Reshaping a minibinder against a Rotaria socialis ADP-ribosyltransferase

A lone tryptophan sits on a strand in this binding site, amid a mixture of nonpolar, polar and charged side chains. It belongs to the target, the NAD(P)(+)--arginine ADP-ribosyltransferase of Rotaria socialis. The structures and binding outcomes described here are all predictions, with no measured affinities behind them.

Target sequence: MEFFMRRDELKQRAYTGIAYRGITLSINELDIYKRAVRNESKGVLNFKSFSSASRDPMIALRFATKYPPKENEKIVLFIFEIYAATPTVFSIENISYFPHEREVLILPGSLFIIDSVEENLSMNITTVHLTHWEVPVPFLTKIHQTFRCGKRRFLS

Starting minibinder, 64 residues: SFAARVAANRAEFRAIAEEYGADFEESDDGETVTLTIRDDDGRIHIVTLPLDPDESIFNYKELN

Predicted complex (target, then binder):
Amino acid sequence: MEFFMRRDELKQRAYTGIAYRGITLSINELDIYKRAVRNESKGVLNFKSFSSASRDPMIALRFATKYPPKENEKIVLFIFEIYAATPTVFSIENISYFPHEREVLILPGSLFIIDSVEENLSMNITTVHLTHWEVPVPFLTKIHQTFRCGKRRFLS
Amino acid sequence: SFAARVAANRAEFRAIAEEYGADFEESDDGETVTLTIRDDDGRIHIVTLPLDPDESIFNYKELN
């Protein structure tokens, strides 16, 4: 049962490869990603909740287009590139109740460099290319832990 | 409150900066903090963090 699976059981299912997630973003939300790629510094995305992605881009797009976007929204395809096994990204295709979705689960606290934001005018789809990023020094590990968990420590 | 969550983030980032001997600077608009540290190999790490706890994107730069 998926909701009873422990983190140590997930280690065996670490995923490397490409995964896709289709969503709608407001124009203002999308602009945040666009600004992140324009800096000389790297924009790093921290996922603060579970994210379900697919190995199949067409499945990801189907979910993004299930409902027509509102006036102020764009259809966005996130493209996740995971080079090496990590404790936060797993393929659950063979244990999912919906194996045809070819699901890749991305846990909270996963970090991704925002490489590019590209608009496909002919398809009216915006793609956001993300590369998994391992924190390179202990100083950043502490910041990552605080940034990942700070919201949960203060209920207001 | 939102303000209390922002203050908690600022305090936590300041505490981390003190622990690791990093420079701690707030932006002029009060929306971000920047931590700068030189590691043992001489590389400079610059991290710009949003104080808004609902923001998901921070900036990182490495020099040298």
């Amino acid at each position: 049962m998926e909701f009873f699976m422990r983190r140590d059981e997930l280690k065996q299912r670490a995923y490397t490869g490409i995964a896709y997630r289709g969503i709608t973003l407001s124009i203002n939300e999308l602009d945040i990603y666009k600004r992140a790629v324009r800096n000389e510094s790297k924009g790093v995305l921290n996922f603060k909740s579970f994210s379900s992605a697919s190995r199949d881009p067409m499945i990801a797009l189907r979910f993004a287009t299930k409902y027509p976007p509102k006036e102020n929204e764009k259809i966005v395809l996130f493209i996740f590139e995971i080079y090496a096994a990590t404790p936060t990204v797993f393929s659950i295709e063979n244990i999912s109740y919906f194996p045809h979705e070819r699901e890749v689960l991305i846990l909270p606290g996963s970090l991704f460099i925002i490489d590019s934001v590209e608009e496909n005018l002919s398809m009216n789809i915006t793609t956001v290319h993300l590369t998994h990023w391992e924190v390179p020094v202990p100083f950043l590990t502490k910041i990552h832990q605080t940034f990942r968990c700070g919201k949960r420590r203060f209920l207001s | 409150s939102f303000a209390a969550r922002v203050a908690a983030n600022r305090a936590e980032f300041r505490a981390i900066a003190e622990e690791y001997g990093a420079d701690f600077e707030e932006s002029d608009d009060g929306e971000t903090v920047t931590l700068t540290i030189r590691d043992d190999d001489g590389r400079i790490h610059i991290v710009t963090l949003p104080l808004d706890p609902d923001e998901s994107i921070f900036n990182y730069k490495e020099l040298n």

Each trial makes one swap in the template, meaning the best design so far, and is judged against it. At the start, the binder's strand 4 makes backbone hydrogen bonds with target Lys42 and Val44 and touches the tryptophan, Trp133. Its helix 1 and strands 2 and 3 meet the largely helical target segment from Val137 to Phe147.

Trial 1. I37A, in strand 2, is predicted to strengthen binding. Isoleucine rests against target Phe139, and the much smaller alanine still reaches that ring. The contacts alone do not explain the gain, though a methyl group may leave the ring more room. Ala37 enters the template.

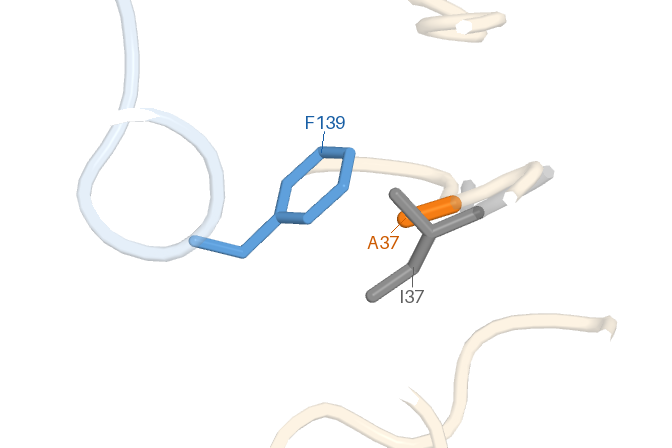
I37A beside target Phe139, with the old side chain in gray, the new one in orange and the target in blue. The close-ups each come from a single predicted structure, whose polar contacts are dashed; a bond that most other predictions lack is treated as absent in the text.

Trial 2. With N59Y, in strand 4, the design is predicted to bind far more tightly. Asparagine only grazes target Ser41, Lys42 and Gly43, whereas tyrosine lies against Ala36, Asn39, Ser41 and Gly43. These small or polar residues plausibly offer a shallow surface that a flat ring covers well. Tyr59 is carried forward.

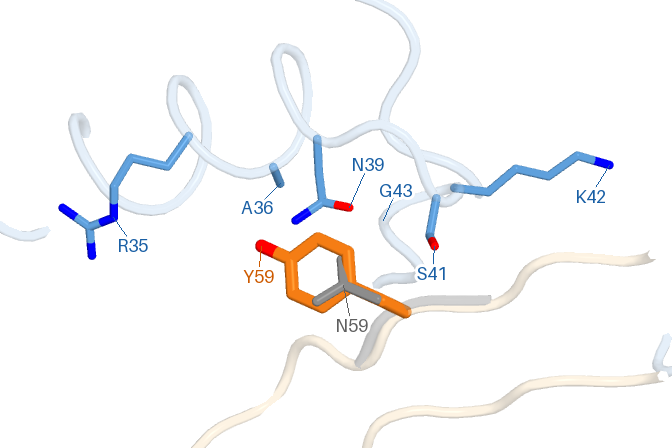
N59Y with target Ala36, Asn39, Ser41 and Gly43.

Trial 3. Y59K, at the same position, is predicted to weaken binding. Lysine keeps contact with target Ser41 but gives up Ala36, Asn39 and Gly43. Length alone seems insufficient, since a flexible, charged chain lacks the ring's broad face. The template keeps Tyr59.

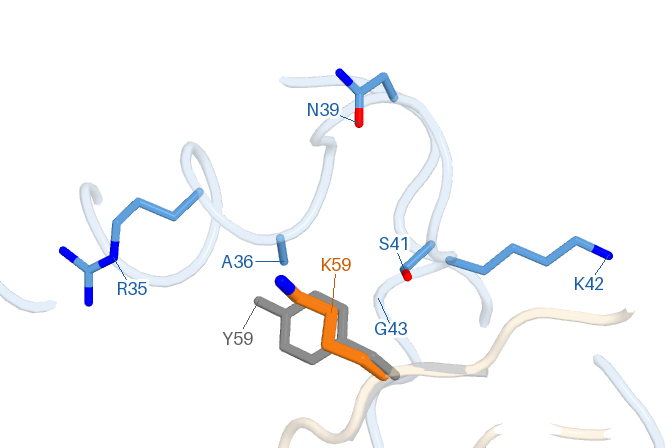
Y59K near target Ala36, Asn39, Ser41 and Gly43.

Trial 4. The strand 4 swap F58Y is predicted to be damaging. Phenylalanine nestles among target Val44, Leu111, Trp133 and Phe147. Tyrosine preserves the backbone hydrogen bond to Val44 but loses Leu111 and Trp133, suggesting that its hydroxyl fits poorly in this nonpolar pocket. Phe58 stays.

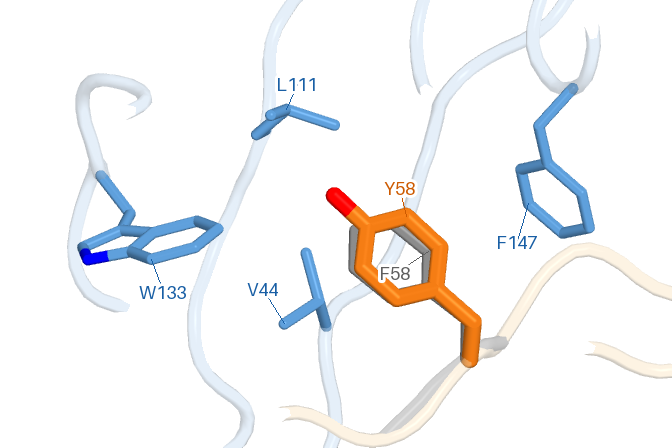
F58Y among target Val44, Leu111, Trp133 and Phe147.

Trial 5. F13T, in helix 1, is predicted to be tolerated, with binding about unchanged. Phenylalanine touches target Thr146 and Phe147, while threonine finds no lasting partner, and binder Glu12 also loses its hydrogen bond to Thr146. These contacts apparently contribute little overall. With no gain, the template retains Phe13.

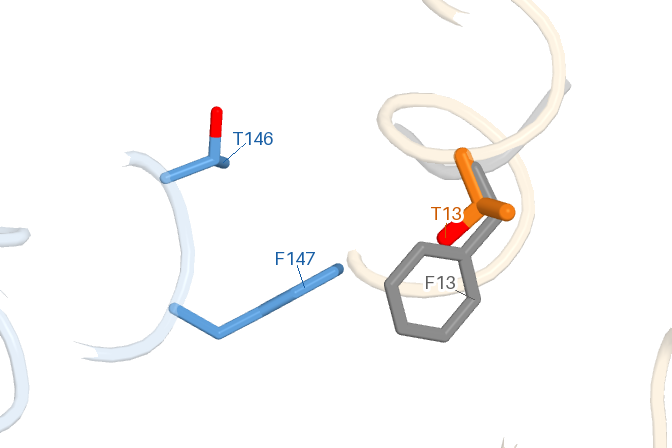
F13T alongside target Thr146 and Phe147.

Trial 6. Y20F, also in helix 1, is predicted to be advantageous. Both rings contact target Pro138, Phe139 and Lys142, so removing the hydroxyl may simply suit a mostly nonpolar patch. Elsewhere, binder Glu19 gains a salt bridge to Lys142, while binder Glu12 and Phe13 lose interactions with target Thr146, leaving the exact cause uncertain. Phe20 joins the template.

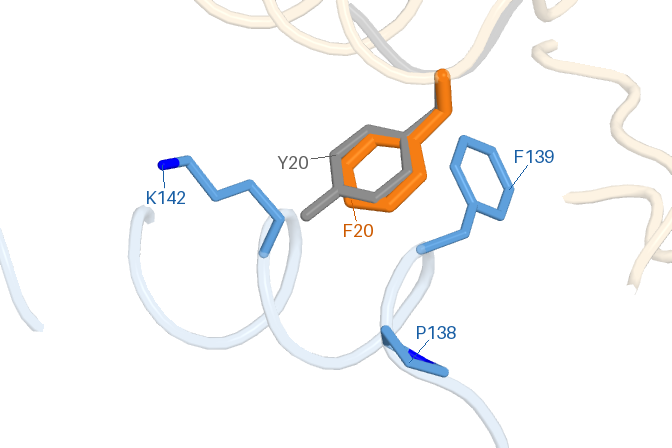
Y20F with target Pro138, Phe139 and Lys142.

Trial 7. After E19L, one residue earlier in the helix, the design is predicted to bind worse. Glutamate's salt bridge with target Lys142 disappears, and leucine makes no persistent contact in its place. New packing elsewhere does not compensate, which suggests that the charge pair is useful. Glu19 is kept.

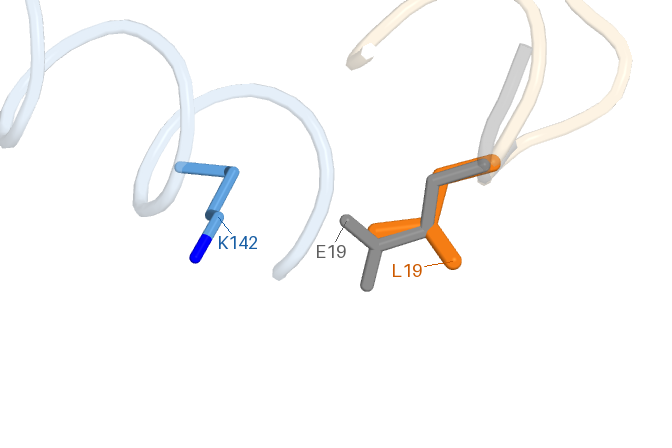
E19L and target Lys142.

Trial 8. Y59N restores the starting residue in strand 4 and is predicted to weaken binding greatly. The ring's coverage of target Ala36, Asn39, Ser41 and Gly43 gives way to glancing contacts, with none at Ala36. This mirrors trial 2 and indicates that tyrosine still matters with binder Phe20 present. The template is unchanged.

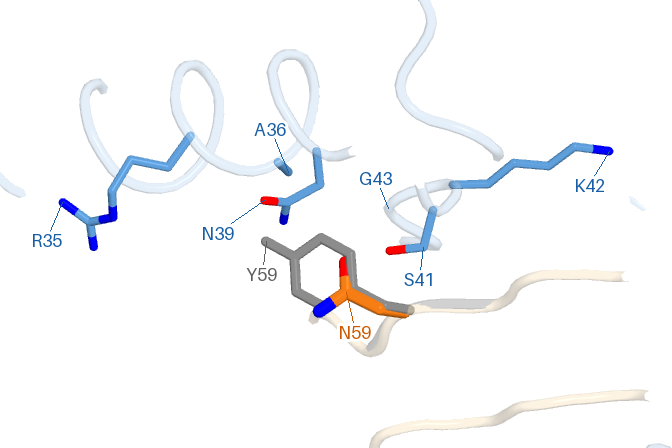
Y59N beside target Ala36, Asn39, Ser41 and Gly43.

Trial 9. The design carrying H45Y, in strand 3, is predicted to bind more weakly. Histidine touches target Val137, and tyrosine reaches Phe139 as well. However, binder Asp39 loses Val137 and binder Val47 loses Phe139, so the larger ring may gain its contact by displacing its neighbours. His45 remains.

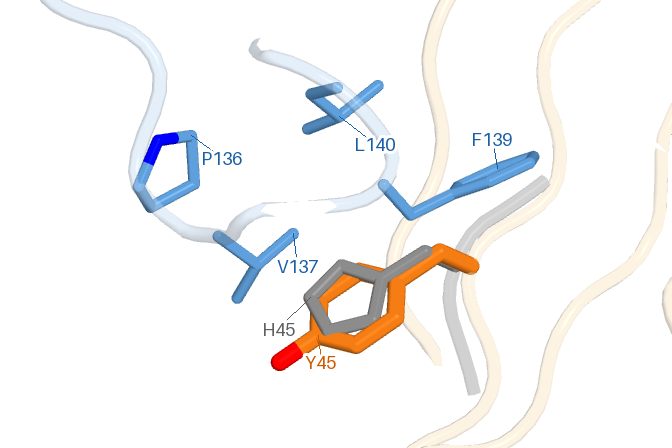
H45Y with target Pro136, Val137, Phe139 and Leu140.

Trial 10. Y60E, in strand 4, is predicted to be severely damaging. Glutamate keeps tyrosine's backbone hydrogen bond to target Lys42, still touches Trp133 and Leu140, and even adds a salt bridge to Lys42. Binder Val47, meanwhile, shifts from target Phe139 and Leu140 to Ile143. The new charge pair probably cannot repay the cost of replacing an aromatic ring with a carboxylate beside nonpolar groups. Tyr60 stays.

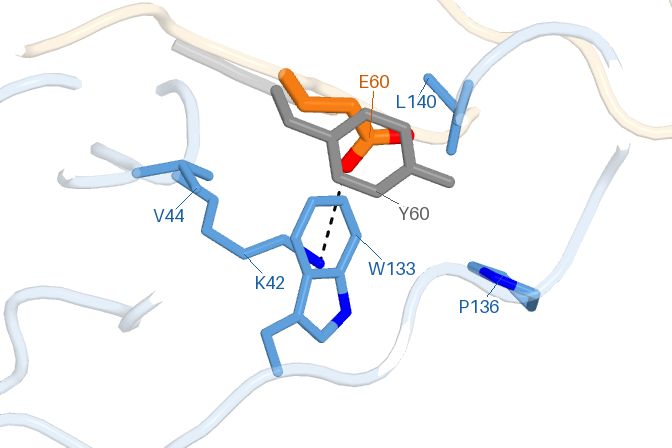
Y60E among target Lys42, Trp133 and Leu140.

Trial 11. F58Y, repeated on the template that now contains Phe20, is predicted to weaken binding sharply. Tyrosine holds on to target Val44 but this time loses Phe147 along with Leu111 and Trp133. Binder Leu49 also parts from Phe147. This wider disruption may explain the heavier penalty than in trial 4, and the swap is again dropped.

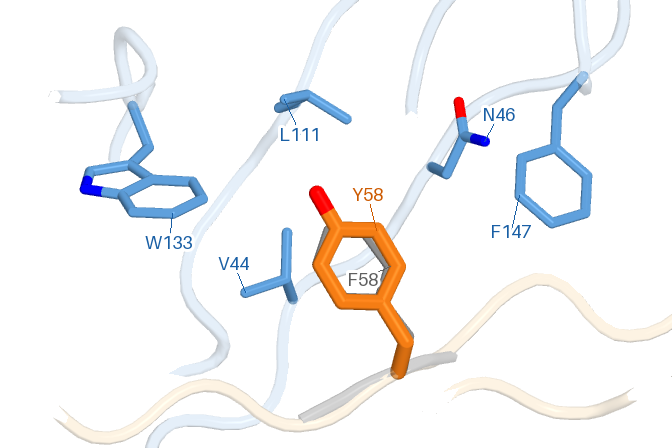
F58Y with target Val44, Asn46, Leu111, Trp133 and Phe147.

Trial 12. With F58Q, the design is predicted to bind worse. Glutamine maintains the interactions with target Val44 and forms a hydrogen bond to His144, but abandons Leu111, Trp133 and Phe147. A new polar bond seems a poor exchange for a filled hydrophobic pocket. The template keeps Phe58.

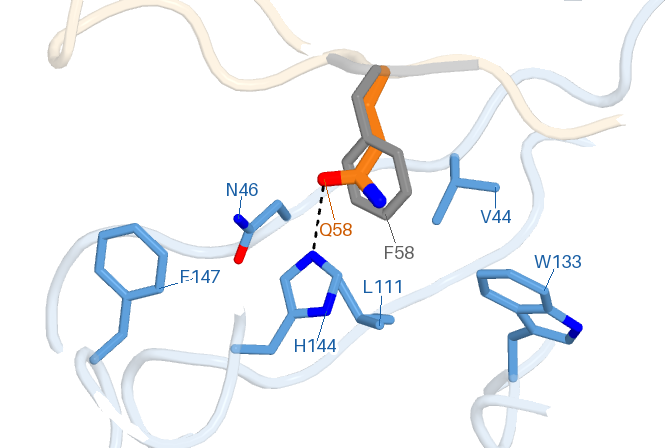
F58Q near target Val44, Leu111, Trp133, His144 and Phe147.

Trial 13. A37L, in strand 2, is predicted to be damaging. Leucine touches target Phe139 just as alanine does, but the surrounding contacts rearrange, and binder Val47 loses that ring. Since both isoleucine and leucine fare worse than alanine, crowding is a reasonable inference. Ala37 is retained.

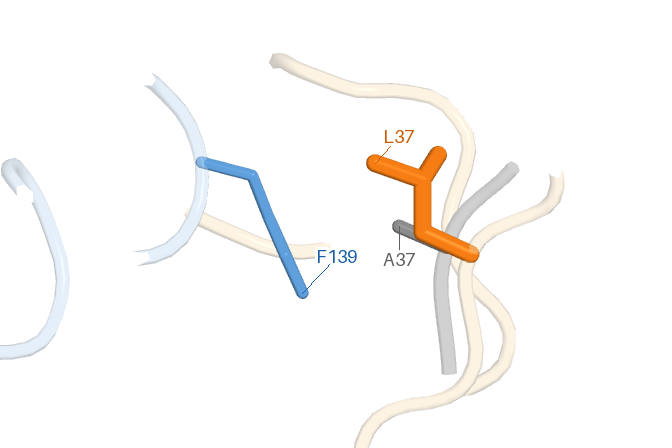
A37L next to target Phe139.

Trial 14. I57Y, in strand 4, yields a design predicted to bind far more weakly. Isoleucine fits among target Tyr33, Ala36, Leu45 and Ile114, whereas tyrosine meets only Ile32 and Leu45. Next door, binder Phe58 loses target Leu111. The long, rigid ring probably cannot occupy a recess suited to a compact, branched chain. Ile57 stays.

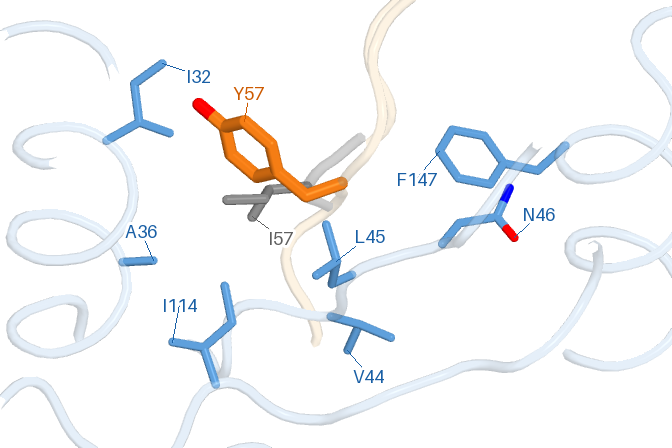
I57Y among target Ile32, Ala36, Leu45 and Ile114.

Trial 15. F58L is predicted to weaken binding substantially. Leucine keeps the backbone hydrogen bond and the packing against target Val44 and Phe147, but falls short of Leu111 and Trp133. Tyrosine and glutamine lose those same partners, so the pocket appears to require phenylalanine's shape as well as its nonpolar character. The template stands.

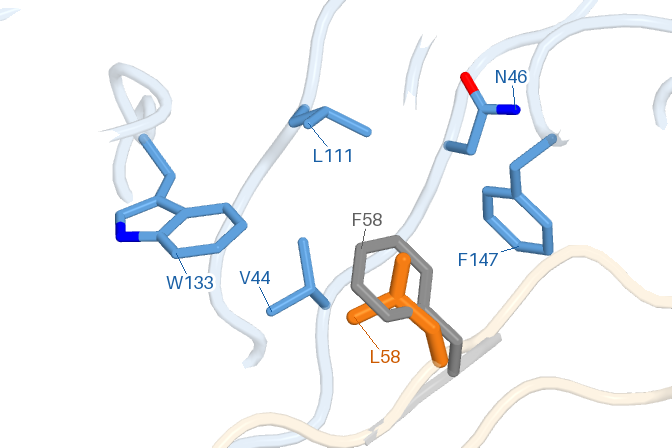
F58L with target Val44, Leu111, Trp133 and Phe147.

Trial 16. The helix 1 swap I16Y gives a design predicted to bind worse. Isoleucine contacts target Phe139, Lys142 and Ile143. Tyrosine trades Phe139 for packing and a hydrogen bond at Thr146, and binder Val47 loses Phe139 too. Covering Phe139 may be worth more than engaging Thr146, in keeping with trial 5. Ile16 remains.

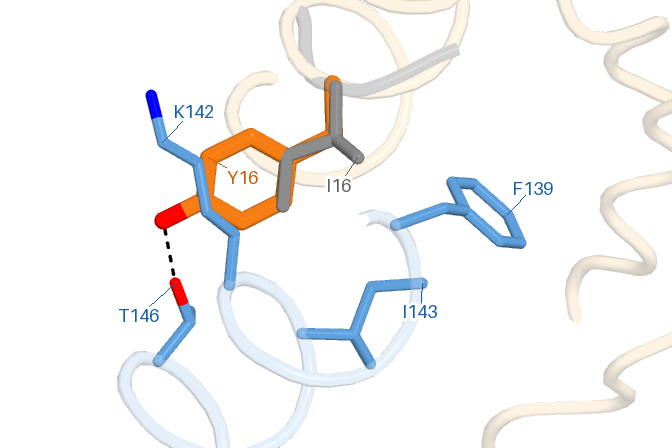
I16Y beside target Phe139, Lys142, Ile143 and Thr146.

Trial 17. S56N, in the loop before strand 4, is predicted to leave binding about the same. Both residues bond to target Asn46 backbone to backbone, an interaction that needs no particular side chain. Asparagine adds contact with target Lys48, to no evident benefit. The template keeps Ser56.

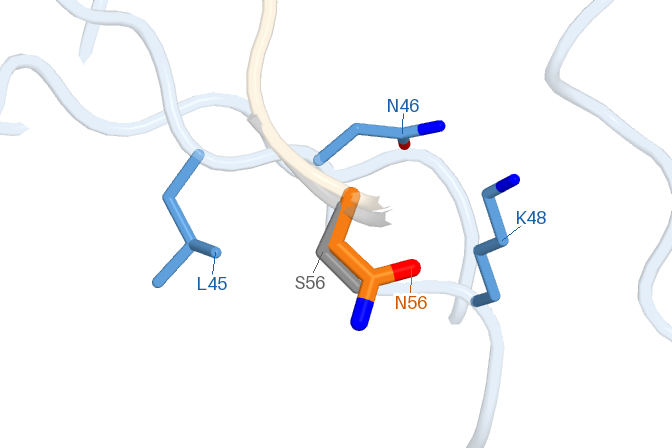
S56N near target Leu45, Asn46 and Lys48.

Trial 18. L49W, in strand 3, is predicted to weaken binding. Leucine spans target Ile143 and Phe147, while tryptophan touches only Ile143. Binder Phe58 also loses Phe147, and binder Ile16 loses target Phe139, as though the bulky indole pushes the surfaces out of alignment. Leu49 is kept.

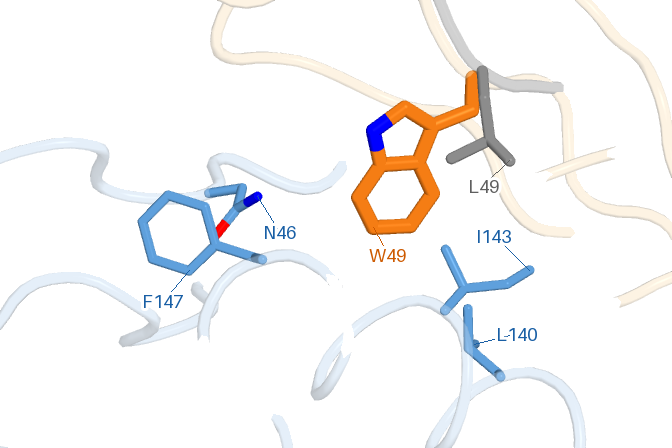
L49W with target Leu140, Ile143 and Phe147.

The best design overall is the template established in trial 6, combining I37A, N59Y and Y20F. It is predicted to bind far better than the starting design, and its interface is modelled with confidence.

Final sequence: SFAARVAANRAEFRAIAEEFGADFEESDDGETVTLTARDDDGRIHIVTLPLDPDESIFYYKELN

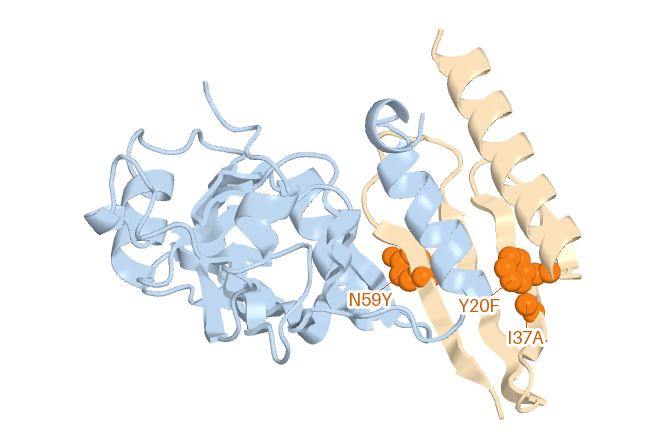
The final complex, with the target in pale blue, the binder in pale orange and the side chains changed by Y20F, I37A and N59Y as orange spheres.

The predictions favor a binder anchored by strand 4, with its backbone bonded to target Lys42 and Val44. Binder position 57 suits a branched isoleucine against target Leu45 and Ile114, and position 58 a phenylalanine that reaches target Leu111 and Trp133. Tyrosine is preferred at 59, covering the surface around target Ala36 and Ser41, and at 60, beside target Trp133 and Leu140.

Along the target's helical segment, they favor nonpolar side chains of carefully matched size: binder Ile16, Phe20 and a small Ala37 around target Phe139, and binder Leu49 across target Ile143 and Phe147. Binder Glu19 supplies a negative charge for target Lys142, while binder positions 13 and 56 tolerate the swaps tried. The predictions argue against extra bulk at binder positions 16, 37, 45, 49 and 57, and against giving up well-fitted nonpolar packing for a new hydrogen bond or salt bridge.